# Nanobody mutations against a MarR family regulator

The target, a DNA-binding MarR family transcriptional regulator from Gammaproteobacteria: MEKRLFFLLNMSQHRLYKHVDQRSEKDLGVTIKQLAALYLLAKNEGCQLKAMCDGLGLNNSAVTGLTQRLEKNALIRREACSIDRRASQLYLTEKGQSKIEAAAPLLQEMNEAIQGEFSDEEITIVTRFLNHLMERF

The starting nanobody (VHH), or binder: QVQLVESGGGLVQAGGSLRLSCGASGTIFKPFLMGWYRQASGKQRELVASIRLSGTTYYADSVKGRFTISRDNAKNTVYLQMNSLKPEDTAVYYCKAISVEFLVAEEYWGQGTQVTVSS

Predicted starting complex, target first:
């Protein structure tokens, strides 16, 4: 049984991420990164690229490519910032909103599946540990 | 668990007005999207109006100009002002909310409130 926590966290996240990405592409036609970007924008409509970079933990080049693909698929739109014409503000389209709605049951199903055979009491301990990590680092 | 609670339904004459409201019970967070659906007897549930956290609204063609959706983000409450009501607006009206976080989404439905428009 593996006991090294850094290894367990990293590899379990990688496996779960890959699984959800495959389901998202199959069922919704979007990658998990695209879906994460849509969810971040849903909470921050009108934001500029920098907010997307910060929130996704991605560099400018990666976010530029990601948002261009979302725009090409008509999931987001851009408007020139009225204060700084060189900057663009990002918004969801109605199609982008519909994608977020369609993703909700998939993401809920995946989150519930993580518990598996574990009891609610056992999961409470796990969630306390994970929240502690999020606060500490 | 968060529950949505609708209010404001009832019986009204054609041409009248009603105001629906929907709030969350329990732990409150700012849903990305709140909206109203309706289901007439023997028909499929249909979207009537929705409103994003940003304030962006959508209206079904059948209600444009007569219905107004609004939200109070501080109370996580959504309202539907229904004016110039017609008998075809008769339905059970359901509140819906979608809350999102990084790769986590939750969908909530209310139990519905009856709206009846007499001719």
């Amino acid at each position: 049984m593996e006991k090294r926590l850094f290894f367990l966290l990293n590899m379990s996240q990688h496996r779960l991420y890959k699984h959800v990405d495959q389901r998202s592409e199959k069922d919704l036609g979007v990658t998990i990164k695209q879906l994460a970007a849509l969810y971040l924008l849903a909470k921050n409509e009108g934001c500029q690229l920098k907010a997307m970079c910060d929130g996704l933990g991605l560099n400018n080049s990666a976010v530029t490519g990601l948002t261009q693909r979302l725009e090409k698929n008509a999931l987001i739109r851009r408007e020139a910032c009225s204060i700084d014409r060189r900057a663009s503000q990002l918004y969801l389209t109605e199609k982008g909103q519909s994608k977020i709605e369609a993703a909700a049951p998939l993401l809920q199903e995946m989150n519930e599946a993580i518990q598996g055979e574990f009891s609610d009491e056992e999961i409470t301990i796990v969630t306390r540990f994970l929240n502690h990590l999020m606060e500490r680092f | 668990q968060v529950q949505l609670v609708e209010s404001g339904g009832g019986l009204v004459q054609a041409g009248g007005s009603l105001r629906l409201s929907c709030g969350a019970s329990g732990t409150i967070f700012k849903p990305f999207l709140m909206g109203w659906y309706r289901q007439a007897s023997g028909k499929q549930r249909e979207l009537v109006a929705s409103i994003r956290l940003s304030g962006t609204t959508y209206y079904a063609d059948s209600v444009k100009g007569r219905f107004t959706i609004s939200r109070d983000n501080a109370k996580n409450t959504v309202y539907l002002q229904m004016n110039s009501l017609k008998p075809e607006d008769t339905a059970v009206y359901y509140c819906k909310a979608i809350s999102v976080e990084f790769l986590v989404a939750e969908e909530y439905w209310g139990q519905g409130t009856q709206v009846t428009v007499s001719s």

The site is mostly helical. It combines the target's I32, L35, A36, Y39, A42 and K43 with a second stretch that includes Q97, I100, E101, A104 and Q108, alongside L92 in a strand and E45 and T93 in loops. Residues are numbered sequentially along each chain, not by an antibody scheme.

All structures and binding effects here are computed predictions, not measurements. Each variant mutates the binder and is compared with the parent, the best design so far.

## CDR1 and the base of CDR3

What does I98->T do in CDR3?

Result: The mutation is predicted to be harmless, ranking about level with the parent, which stays. I98 rests against the target's E101, whereas the smaller, more polar threonine makes no lasting contact. Binder L103 picks up the target's L35, which may offset the loss.

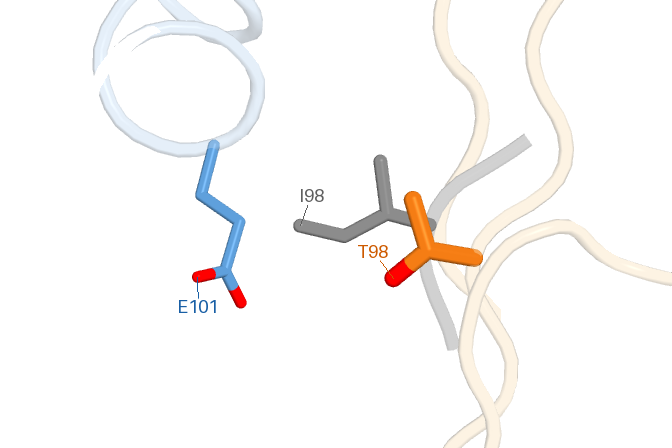
I98->T beside the target's E101, with the old side chain gray, the new one orange and target residues blue. Throughout, dashed lines are the polar contacts of just the one model drawn; some don't hold up in repeat predictions, and the text doesn't count them.

How does F32->L in CDR1 fare?

Result: It ranks worse and is dropped. F32 nestles among the target's A42, L92, Q97 and I100, but leucine reaches only A42 and Y39. Other contacts rearrange, with the binder's S50 gaining a hydrogen bond and its F102 leaving the target's A36. Leucine is probably too small to span the ring's pocket.

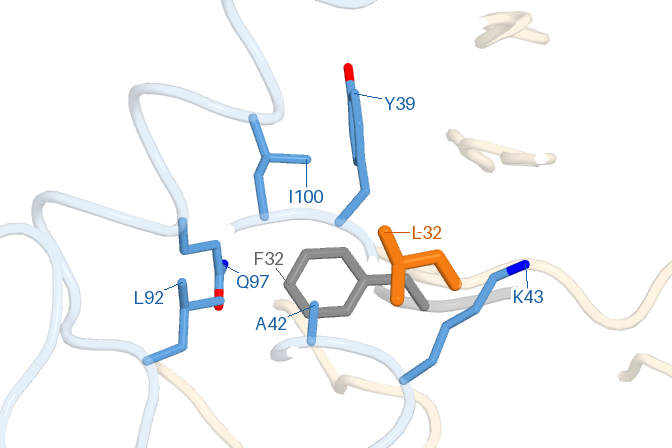
F32->L with the target's Y39, A42, K43, L92, Q97 and I100.

What follows from K96->T in CDR3?

Result: This is predicted to be severely damaging, so lysine stays. K96 forms a salt bridge with the target's E101, which a short, neutral threonine cannot do. Losing that pairing is a plausible cause, but the variant has no reliable modelled pose to inspect.

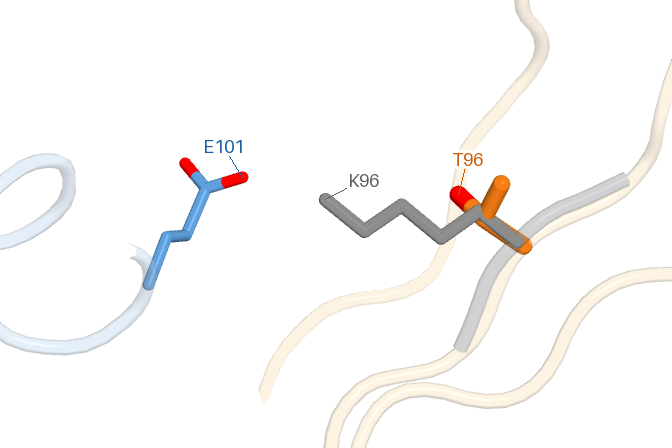
K96->T near the target's E101, with the variant overlaid on the parent's pose.

## Along CDR3

What happens with F102->Y/E107->Y?

Result: The pair is predicted to bind better, and this variant becomes the parent. Y102 lies against the target's A36, as phenylalanine did. E107 only grazed the target's Q108, while Y107 hydrogen-bonds to the backbone of target E101 and covers target A104 and P105. Binder L103 also reaches the target's L35. Tyrosine offers both a packing surface and a hydroxyl, but neither mutation is tested alone, so the credit is shared.

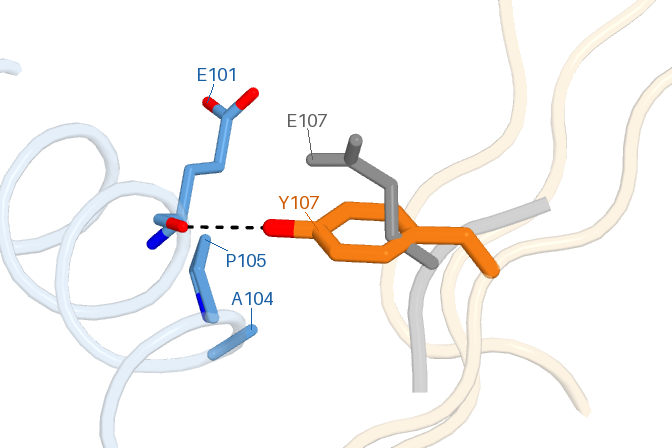
E107->Y with the target's E101, A104 and P105.

How does I98->L compare?

Result: It is computed to be favorable and is carried forward. Leucine leans on the target's E101 just as isoleucine did, and the backbone of binder A105 gains a hydrogen bond to the target's Q108. Since threonine was tolerated here, the gain may reflect how leucine's different branching lets the loop settle, more than the direct contact.

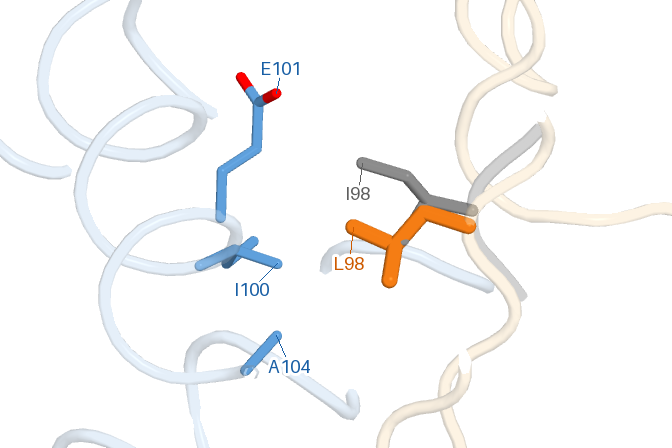
I98->L with the target's I100, E101 and A104.

What is the effect of A105->H?

Result: The variant ranks far worse and is discarded. A105 fits against the target's Y39 and A104, with its backbone bonded to Q108. Histidine loses that bond, though it adds hydrogen bonds to the target's Y39 and I100 backbone and packs against I100. Meanwhile, binder L33 and L98 come off the target's E101, and binder V100 off its K43. The bulky ring seems to win local contacts by displacing its neighbors.

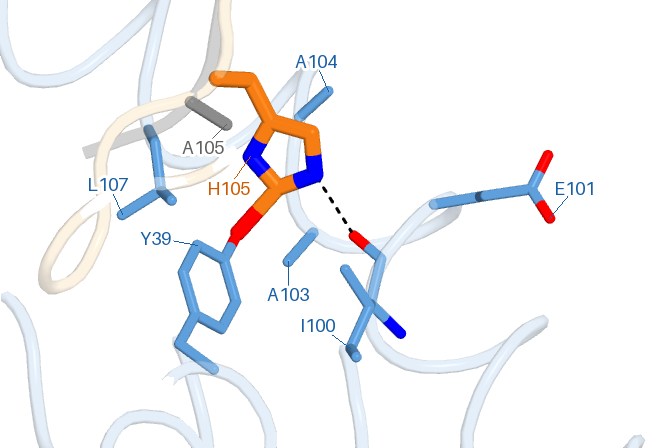
A105->H with the target's Y39, I100, E101, A103, A104 and L107.

## Around CDR1 position 32

What does F32->M do?

Result: It is predicted to be harmful, and the parent stands. Methionine keeps the target's A42 and I100 but gives up L92 and Q97. Hydrogen bonds from binder R52 to the target's T93 backbone and from binder A105 to target Q108 also disappear. A flexible chain appears to be a poor substitute for a broad, flat ring.

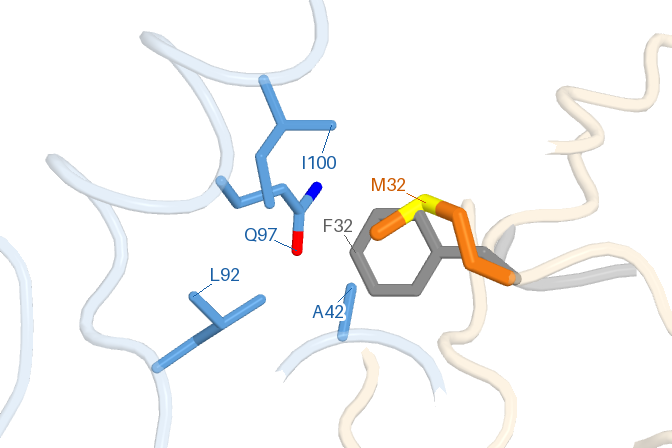
F32->M with the target's A42, L92, Q97 and I100.

And F32->L/L98->P, across CDR1 and CDR3?

Result: The combination is computed to be strongly unfavorable and is set aside. No dependable pose emerges, so it is unclear what becomes of the F32 pocket or of L98's contact with the target's E101. F32->L ranked worse on an earlier parent, and proline, which restricts the backbone and lacks an amide hydrogen, may distort CDR3. Its own share cannot be separated out.

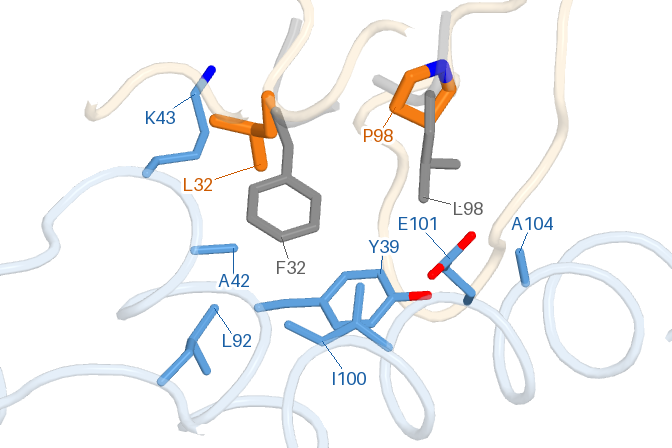
F32->L/L98->P overlaid on the parent's pose, with the target's Y39, A42, K43, L92, I100, E101 and A104.

Where does F32->I rank?

Result: It ranks worse, so phenylalanine remains. Isoleucine sits against the target's Y39, A42 and K43, away from L92, Q97 and I100. Binder R52 gains a salt bridge to the target's E94 but loses its hydrogen bonds to the L92 and T93 backbone, and binder L33 leaves the target's Q97. Leucine, methionine and isoleucine all miss the target's L92 and Q97, suggesting that this pocket calls for shape as well as hydrophobicity.

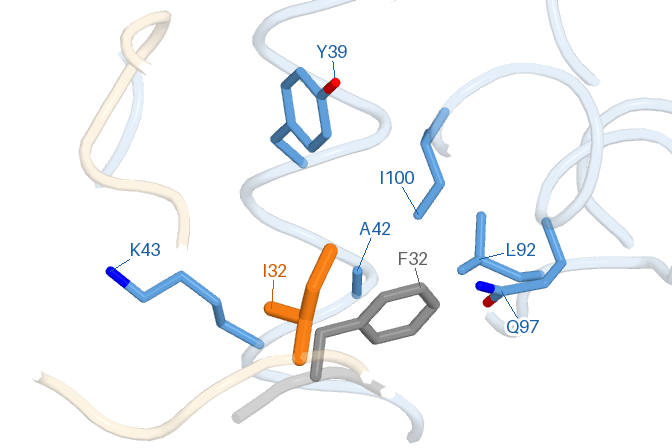
F32->I with the target's Y39, A42, K43, L92, Q97 and I100.

## Acidic side chains in CDR3 and CDR1

What comes of E101->D in the binder's CDR3?

Result: The mutation is predicted to be advantageous and joins the parent. Aspartate preserves glutamate's salt bridge to the target's K43 with a chain one carbon shorter. Binder L103 now also touches the target's L107 and makes a backbone hydrogen bond to its N111. The shorter link may reposition the loop tip enough to allow this.

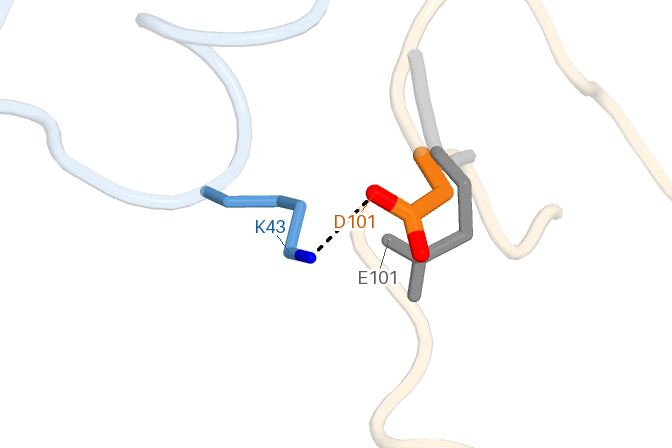
The binder's E101->D with the target's K43.

How does F29->E in CDR1 fare?

Result: It is predicted to be tolerated, with no real gain, and is not kept. Neither residue holds a consistent contact with the target, which probably explains why swapping a ring for a charge matters so little.

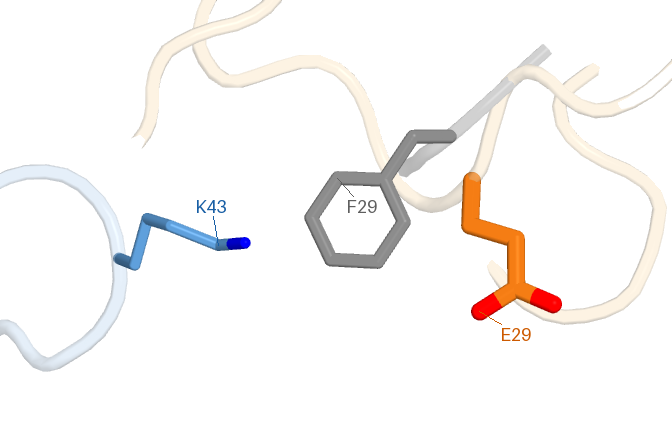
F29->E with the target's K43.

## CDR2

What does S54->R do?

Result: This variant is predicted to bind worse and is dropped. Serine both touches the target's E45 and hydrogen-bonds to it. Arginine keeps only the touch, forming no salt bridge despite its opposite charge, and binder L53 loses the target's K43. A short hydroxyl side chain seems better matched to this spacing.

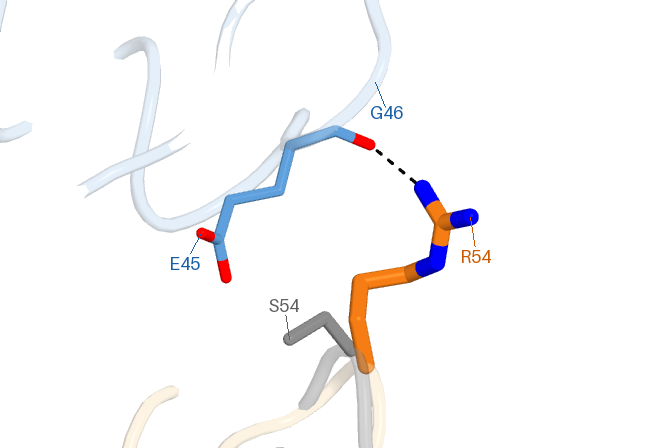
S54->R with the target's E45 and G46.

What about T56->V?

Result: The ranking is essentially unchanged, and the parent stays. Valine replaces a hydroxyl with a methyl group, but neither side chain engages the target steadily.

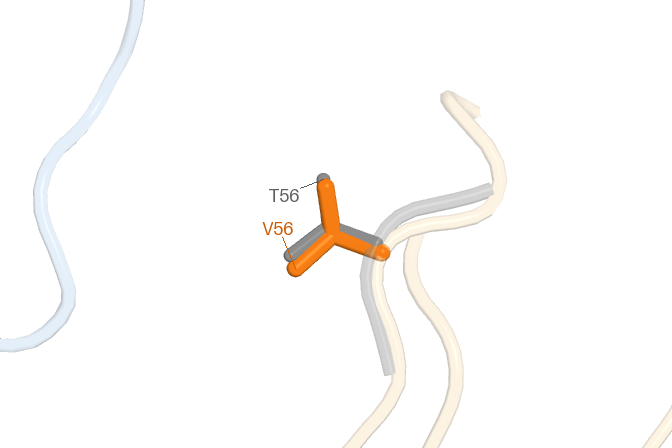
T56->V, with no target residue near enough to draw.

How does T57->A compare?

Result: It is computed to be neutral and is not adopted. Threonine has no lasting target contact here for the smaller alanine to lose, and alanine adds none.

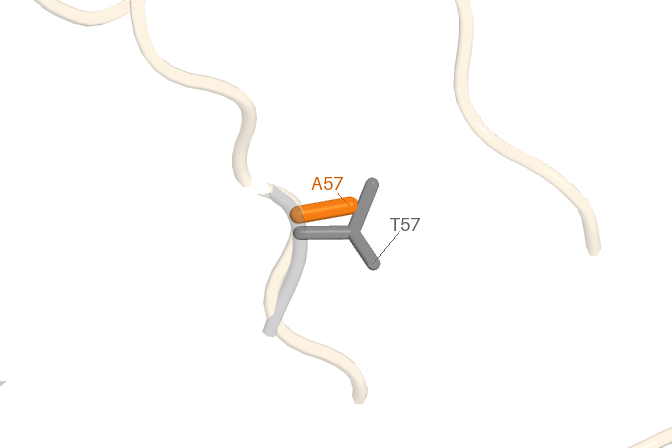
T57->A, with no target residue within drawing range.

What follows from S50->Q?

Result: It ranks about the same, so serine stays. S50 only brushes the target's Q97, while the longer glutamine hydrogen-bonds to it. The contacts do not explain why this brings no gain, though a new polar bond often just replaces one to water.

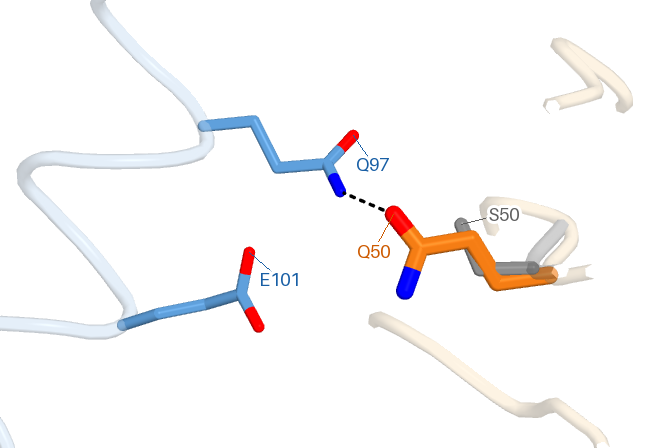
S50->Q with the target's Q97 and E101.

## The whole interface

The best design carries I98->L/E101->D/F102->Y/E107->Y, all in CDR3. It ranks far better than the start and has a confidently predicted interface.

Its sequence: QVQLVESGGGLVQAGGSLRLSCGASGTIFKPFLMGWYRQASGKQRELVASIRLSGTTYYADSVKGRFTISRDNAKNTVYLQMNSLKPEDTAVYYCKALSVDYLVAEYYWGQGTQVTVSS

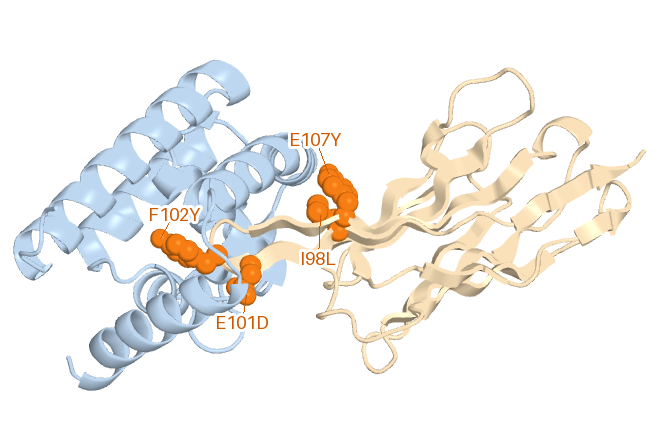
The final complex, with the target pale blue, the binder pale orange and side chains that differ from the start as orange spheres.

The predictions favor a binder that keeps the F32 ring among the target's A42, L92, Q97 and I100. In CDR2, they favor the small hydroxyl of S54 at the target's E45. Binder R52, never mutated, also pairs with E45 and bonds to the target's L92 and T93 backbone.

In CDR3, they favor leucine at 98, a short acid at 101 facing the target's K43, a small residue at 105, and tyrosines at 102 and 107 taken together. Binder V100 and L103, also untested, supply hydrophobic packing along the helices. Lysine at 96 is worth keeping, although its starting salt bridge is not among the final contacts.

The predictions argue against aliphatic replacements at 32, threonine at 96, bulk at 54 or 105, and proline at 98 paired with leucine at 32. Binder positions 29, 50, 56 and 57 accept the substitutions tried but gain nothing from them.